User: The target is Activator of Hsp90 ATPase 1 family protein, from Lentisphaera.
Target sequence: MQFEYISFISATNDKVWAYFEKAQLFSLFQVAPLQQFSFQEGKGFSLGTNDTPVLKAEFKLIKKYKVIHLSLNYSGIEGDAMIVKIIFYPLGEMSSLSIIIDDLKDDDSRLDVARNHWPGAISQLKTIIETGESLPWPQ
Starting binder, 72 residues: MDLEDLKFLKLAIKILAERYGGDEKIKIIYEGNSPNGLLGRIRLKDKDTGKTSIYNIYKEGHNFNIIRIRKD

In silico complex, binder last:
């Protein structure tokens, strides 16, 4: 089973990349408070609070302006870490951004959680970049 | 589907073809009554091996939720 979400963002590739590279920008489109962010292979981040943890991630691969691979666990979901691939594709004055999750079973509950997470987060990113305003985050 | 949506759909198809190394003989197979925002189904066929992958494409504004439902 593979899931891919593709967003087309009216910004250059380097501008989209900056939202993943810089903690203050990355925090703007996350579904929960950003914690302990370090943009280095072997480092990572978490979302949520001590009382309400959401996820923990490690940067497994960073190729500037091209690709990020995450090893990610959602809180309360058992199993091995999920590999999330983030692909940055320049289209002149705009970009595409792909979120890819592959190699999961068809009924894997981790895939359902990820499919409910990434489209919303990336839609928020697109809205912030293109308008300077955020979408209301559903509770 | 309007012309702008079709433009972005074609761009998404091109990106998928380039990423997976398939030939550009990509067919959009529209299946008619498509509940839940299904726009169509894409088949990517590897020219050298004949192996196929089938993707469902769903519209979310100008973004696309793409799910591979079959890989040979």
Every structure and outcome discussed here is computed by a prediction model; none has been measured in a laboratory. The first trial makes one mutation on the binder's first helix, Y to N at position 20. What does it do?

Model: It leaves predicted affinity about where it was. In the starting design, Y20 forms a hydrogen bond to the target's Q2. The shorter N20 has no steady contact with the target. Since losing that bond costs so little in the calculation, it probably contributes little. The running best keeps Y20.

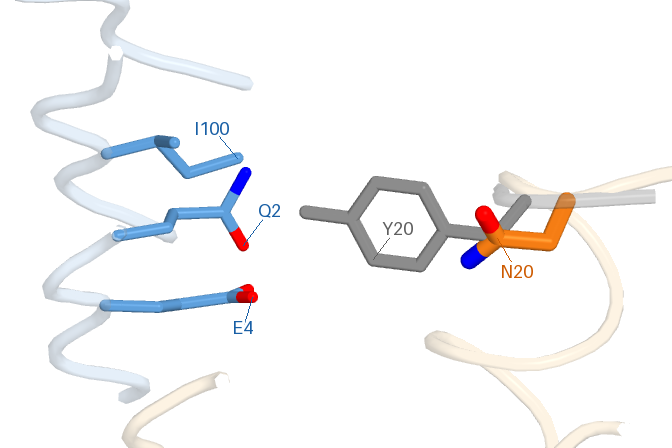
Y to N at position 20, with the old side chain in gray, the new one in orange and the target's Q2, E4 and I100 in blue. In every panel, a dashed line is a polar contact in that particular model; only those that persist from model to model count as bonds in the text.

User: The next trial moves to the binder's last strand, with N to D at position 63. N63 hydrogen-bonds to the target's Y5 and S7 and packs against both. How does D compare?

Model: The mutation is favored by the calculation. Yet D63 keeps the same partners, bonding to and packing against Y5 and S7, so its own contacts don't explain the gain. The side chain is nearly the same size but now carries a negative charge. Around it, the binder's A12 and I15 now reach the target's I6, and E60 packs on Y5, while E18 loses a hydrogen bond to Y89 and N65 loses its packing on Y5. D63 is carried forward.

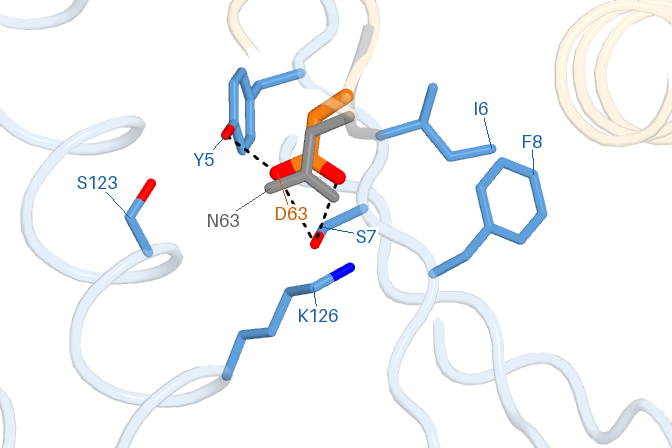
N to D at position 63, shown with the target's Y5, I6, S7, F8, S123 and K126.

User: Now three mutations come together: L to F at position 11 on the helix, and F to V at position 64 and I to Y at position 66 on the last strand. What happens?

Model: The combination is expected to reduce affinity sharply, and the model no longer settles on a reliable placement for the binder. Before the change, L11 packs on the target's F8 and L91. F64 and I66 pair through their backbones with the target's I6 and E4, and their side chains pack there too. Three contact residues change at once, so the trial can't say which substitution does the damage. The running best is unchanged.

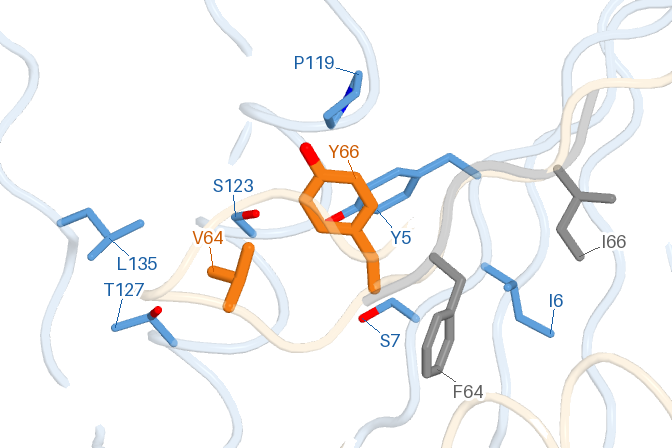
F to V at position 64 and I to Y at position 66, laid onto the earlier pose, with the target's Y5, I6, S7, P119, S123, T127 and L135.

User: Position 66 comes up again, alone this time: I to R. What does the model predict?

Model: A large loss of affinity, again without a trustworthy pose. I66 packs on the target's E4 and shares a backbone hydrogen bond with it. One might hope that a positive R would pair with the negative E4, but no such benefit appears. A likely reason is that a long, charged side chain is a poor substitute for a compact, greasy one here. I66 stays.

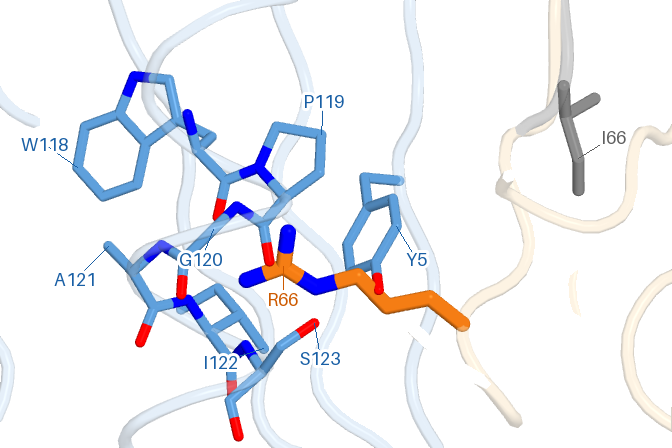
I to R at position 66, laid onto the earlier pose, with the target's Y5, W118, P119, G120, A121, I122 and S123.

User: Two residues further along the strand, R68 forms a salt bridge with the target's D102, packs on Q2 and has a backbone hydrogen bond with Q2. The trial is R to L at position 68. What is its effect?

Model: It is disfavored by the calculation. L68 still packs on Q2, but both the salt bridge and the backbone bond are gone. The binder's A12, I15 and F64 also lose their packing on the target's I6. The simplest inference is that uncharged L cannot answer the negative charge of D102. The running best retains R68.

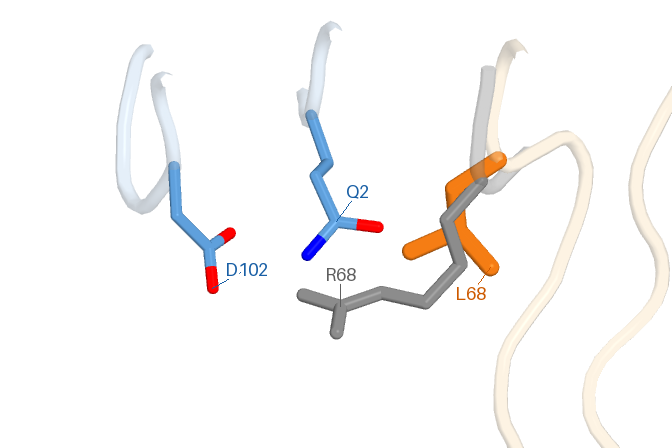
R to L at position 68, beside the target's Q2 and D102.

User: Back on the helix, R19 makes a salt bridge with the target's E4, hydrogen-bonds to S98 and packs on I100. Here the mutation is R to K at position 19, which keeps the positive charge. Is that enough?

Model: No. The calculation disfavors it strongly, and the predicted pose becomes unreliable. Charge alone therefore doesn't seem to satisfy this site. R can hydrogen-bond with several partners at once more readily than K can, which may be why it suits a spot shared by E4 and S98. R19 remains in the running best.

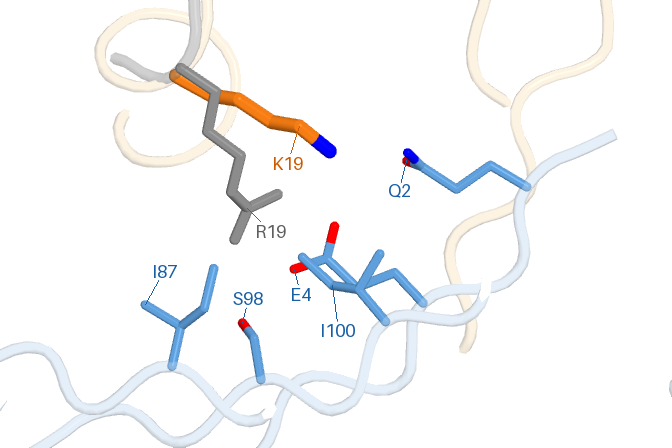
R to K at position 19, laid onto the earlier pose, with the target's Q2, E4, I87, S98 and I100.

User: The next trial combines F to Y at position 8 and L to K at position 16, both on the helix, with D to N at position 63, which restores the starting residue there. How does the set fare?

Model: Together, these mutations are expected to reduce affinity. Y8 packs on the target's F8 and M94, just as the binder's F8 did. K16 gains a salt bridge with E4 and a hydrogen bond to Q2, where L16 had only slight contact. N63 keeps the bonds to Y5 and S7. Elsewhere, A12, I15 and F64 lose their packing on I6. The loss can't be assigned to one mutation, though the return to N63 fits the earlier preference for D. None of the three is adopted.

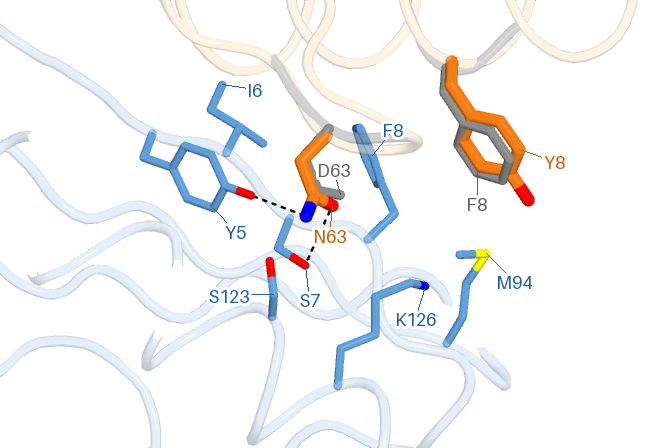
F to Y at position 8 and D to N at position 63, with the target's Y5, I6, S7, F8, M94, S123 and K126.

User: Position 63 now gets a very different side chain: D to L. What becomes of the site?

Model: This mutation is favored by the calculation, even though it gives up the hydrogen bonds to the target's Y5 and S7. L63 instead packs on S7, P119 and I122. Greasy L plausibly suits the nonpolar surfaces of P119 and I122. Nearby, E18 regains its bond to Y89, N65 packs on Y5 and H62 packs on K126, while A12 and I15 lose I6 and E60 loses Y5. L63 joins the running best.

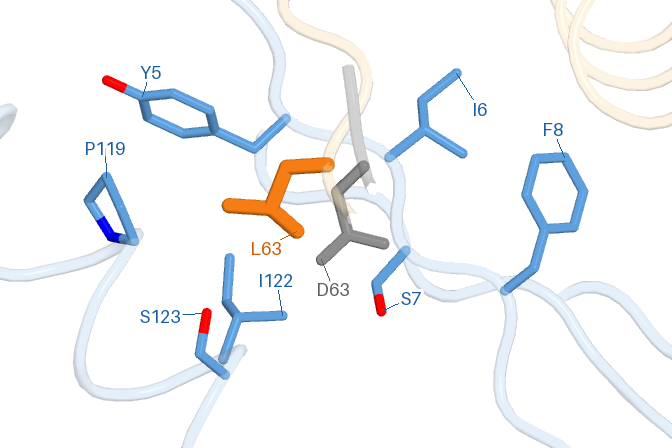
D to L at position 63, with the target's Y5, I6, S7, F8, P119, I122 and S123.

User: With L63 in place, the mutation is R to H at position 68, the residue bridged to the target's D102. What is predicted?

Model: A severe drop in affinity, with no dependable pose. H is smaller than R and is often uncharged near neutral pH, so it is probably a weaker partner for D102. As the pose itself is in doubt, the fate of each contact can't be read. R68 is kept.

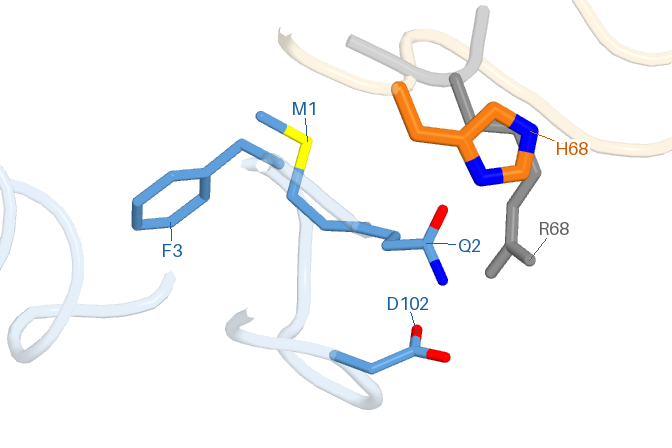
R to H at position 68, laid onto the earlier pose, with the target's M1, Q2, F3 and D102.

User: Next is N to V at position 65, on the same strand, where N65 packs on the target's Y5. What changes?

Model: V65 is expected to enhance affinity. It still packs on Y5 and adds the target's F3. The binder's I67 also comes to pack on F3, and E60 forms a salt bridge with R115. A nonpolar side chain is a natural match for aromatic F3, which probably accounts for part of the gain. V65 is carried forward alongside L63.

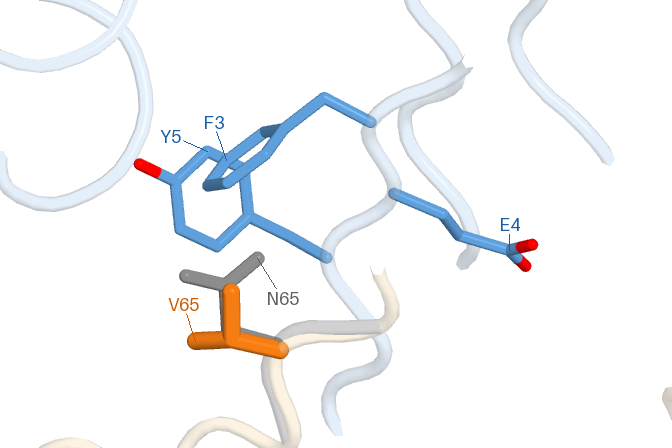
N to V at position 65, with the target's F3, E4 and Y5.

User: Now F to Y at position 64. F64 packs on the target's F8 and pairs through its backbone with I6. Does the added hydroxyl matter?

Model: In this background the mutation is disfavored, though position 64 itself doesn't show why: Y64 keeps both the packing and the backbone bond. The visible losses lie on the helix, where the binder's F8 no longer packs on M94, A12 no longer packs on the target's F8, and Y20 drops its bond to Q2. F64 stays in the running best.

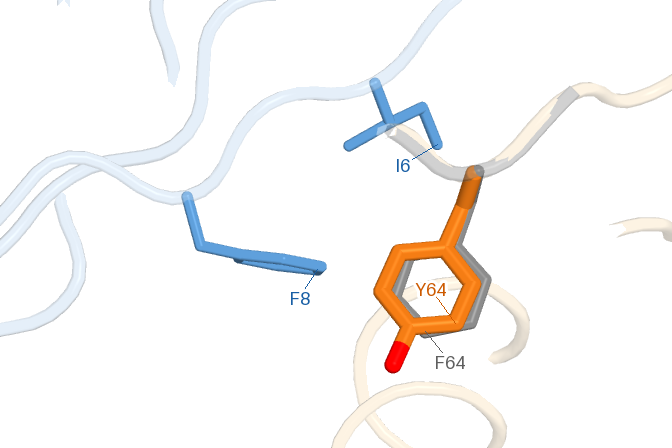
F to Y at position 64, with the target's I6 and F8.

User: Another set of three follows: A to I at position 12 on the helix, L to D at position 63 and V to I at position 65. What does the model make of them?

Model: As a set, they are favored by the calculation. I12 packs on the target's I6 and F8, whereas A12 touched only F8. D63 recovers the hydrogen bonds to Y5 and S7 in exchange for L63's packing on P119 and I122. I65 keeps F3 but loses Y5, which E60 now packs against. There are costs too: E60's salt bridge with R115, the binder F8's packing on M94 and Y20's bond to Q2 all disappear. The larger I12 may help by covering more greasy surface, but no trial isolates it. All three mutations enter the running best.

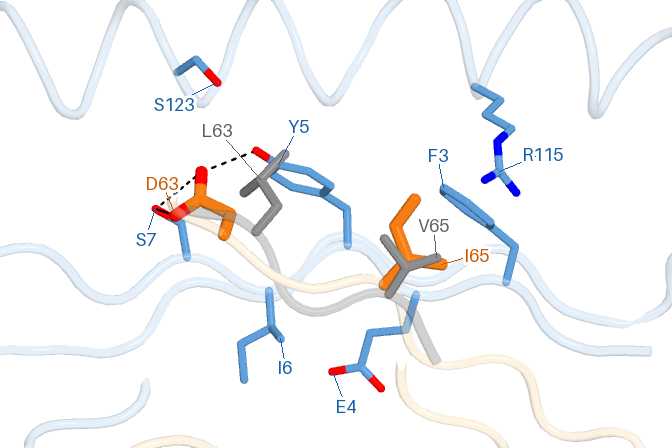
L to D at position 63 and V to I at position 65, with the target's F3, E4, Y5, I6, S7, R115 and S123.

User: I67 packs on the target's M1 and F3. The trial is I to Y at position 67. What is the effect?

Model: Essentially none on predicted affinity. Y67 keeps F3 and loses M1. Both side chains can pack against an aromatic ring, so the swap may simply balance out. The running best keeps I67.

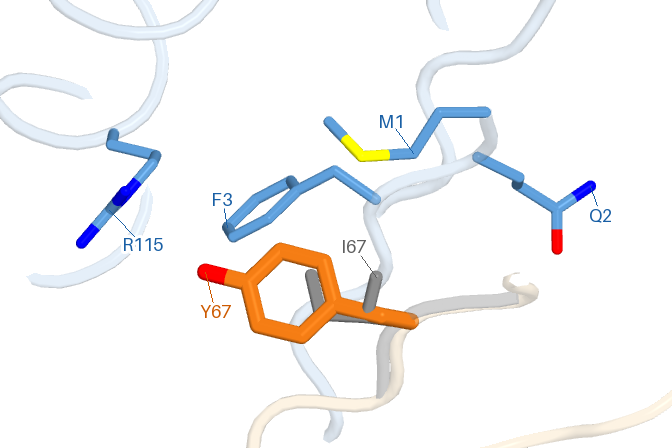
I to Y at position 67, with the target's M1, Q2, F3 and R115.

User: Position 66 is tested once more, with I to Q. This side chain is polar but uncharged. Does it fit?

Model: It is strongly disfavored. The backbone bond with the target's E4 vanishes, as does the packing on E4 and I6, and Q66 packs on F3 and Y5 instead. Its neighbors shift as well: F64 now packs on S7, P119 and I122, while D63 and E60 lose Y5. Polar Q is probably a poor replacement for greasy I, in line with the failure of R here. I66 remains.

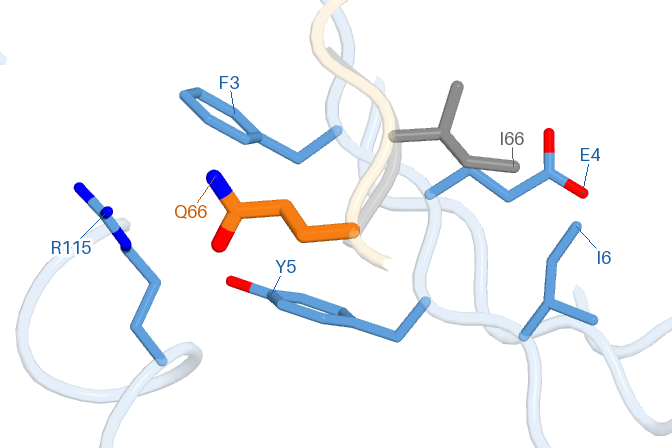
I to Q at position 66, with the target's F3, E4, Y5, I6 and R115.

User: R to H at position 68 returns, now on a running best with I12, D63 and I65. Is the picture different?

Model: It is still expected to reduce affinity, but less drastically than before, and this time the contacts can be read. H68 keeps the backbone bond with the target's Q2 and the packing on it. What goes is the salt bridge with D102, along with R19's bond to S98. The missing charge pairing is the likeliest reason. R68 stays.

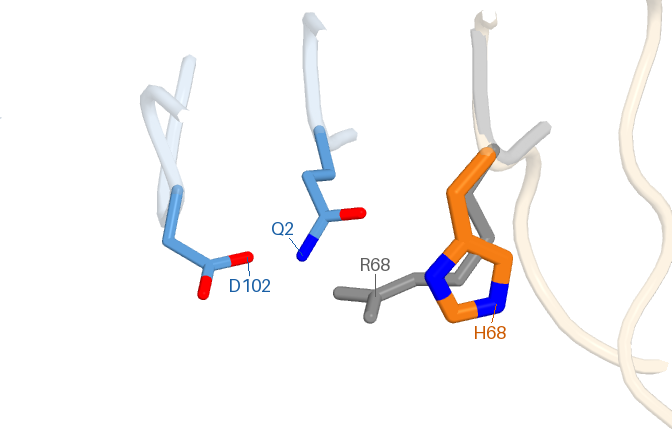
R to H at position 68, with the target's Q2 and D102.

User: F to Y at position 64 also returns on this newer background. What now?

Model: This time it is roughly neutral. Y64 again packs on the target's F8 and keeps the backbone bond with I6, and no contacts are lost elsewhere. The cost of Y thus seems to depend on the rest of the binder. With no gain to carry forward, F64 is retained.

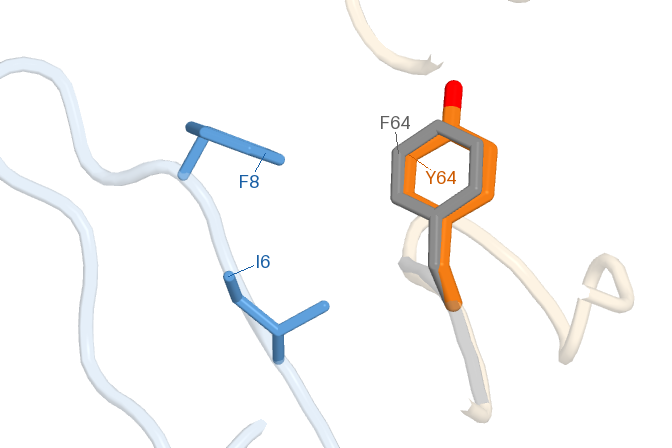
F to Y at position 64, with the target's I6 and F8.

User: And F to M at position 64, which is greasy but not aromatic?

Model: The calculation disfavors it heavily. M64 keeps the backbone bond with the target's I6, but its side chain packs on I6 rather than F8. Losing an aromatic partner for F8 is a reasonable explanation, since Y, which is aromatic, holds that contact. F64 stays.

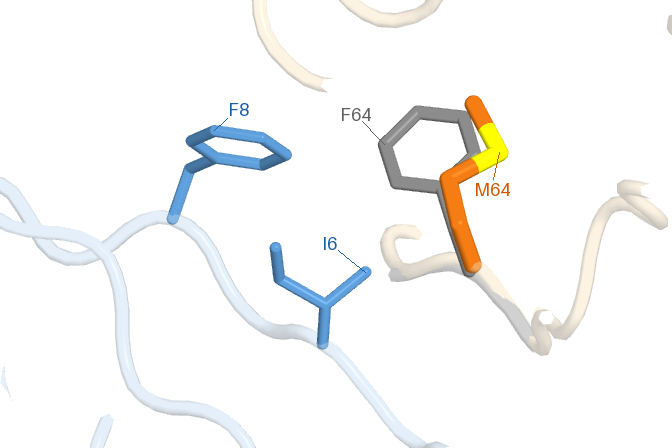
F to M at position 64, with the target's I6 and F8.

User: The next trial joins E to Y at position 18 and R to A at position 19, both on the helix, with H to Y at position 62 in the loop before the last strand. What follows?

Model: A large predicted loss of affinity. Y18 packs on the target's I87 and Y89, but E18's hydrogen bond to Y89 is gone. A19 packs on I87 and gives up the salt bridge with E4 and the bond to S98. Y62 adds a backbone bond with the target's F8. On the strand, I65 and I67 lose F3. The set can't be separated, although losing R19's charge fits the earlier failure of K there. The running best is unchanged.

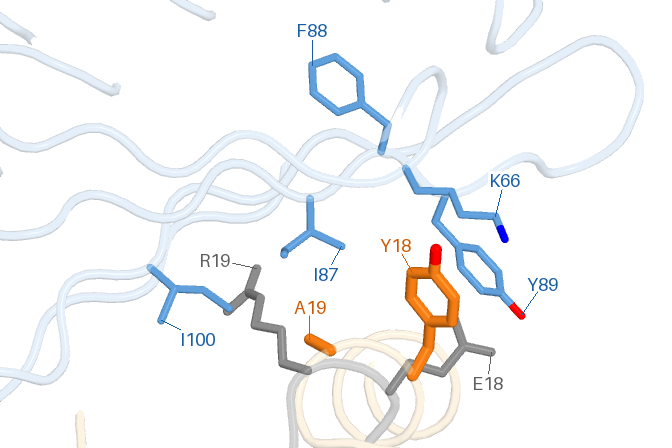
E to Y at position 18 and R to A at position 19, with the old binder laid onto the new pose and the target's K66, I87, F88, Y89 and I100.

User: That is the last trial. Which design finishes best, and what does this target want from a binder?

Model: The best design is the one carrying I12, D63 and I65. It is predicted to bind far better than the starting design, with a confident pose.
Best design: MDLEDLKFLKLIIKILAERYGGDEKIKIIYEGNSPNGLLGRIRLKDKDTGKTSIYNIYKEGHDFIIIRIRKD

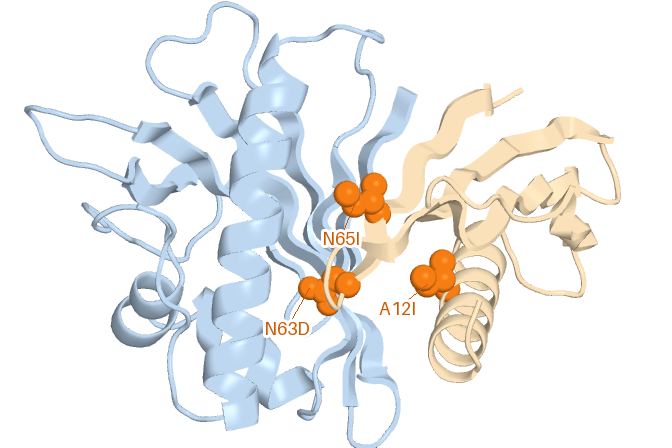
The whole complex, with the target in pale blue, the binder in pale orange and the side chains that differ from the start as orange spheres.

The predictions favor a binder whose last strand pairs with the target's edge from Q2 to I6 while its first helix covers the target's F8. On the strand, position 66 wants greasy I: R and Q each fail alone, and Y fails within a set. Position 64 wants an aromatic side chain against F8. F is the safest choice, Y ranges from neutral to harmful, and M is poor. Position 68 wants R, which pairs with D102; neither L nor H replaces it well.

Position 63 is more flexible. D, bonding to Y5 and S7, and L, packing on P119 and I122, are each favored when introduced alone, and D returns in the final design only as part of a set. Position 65 favors a greasy side chain near F3: V improves on N, while I is supported only in company. Position 67 accepts I or Y.

On the helix, position 19 wants R for E4 and S98, and K's charge alone does not suffice. I at position 12 looks promising for covering I6 and F8, but its own share of the gain is unknown. Y20 appears dispensable.

The main things to avoid are polar or charged side chains at position 66, the loss of R at 19 or 68, and a non-aromatic residue at 64. New contacts are no guarantee either: K16 gains a salt bridge, yet its set is still disfavored.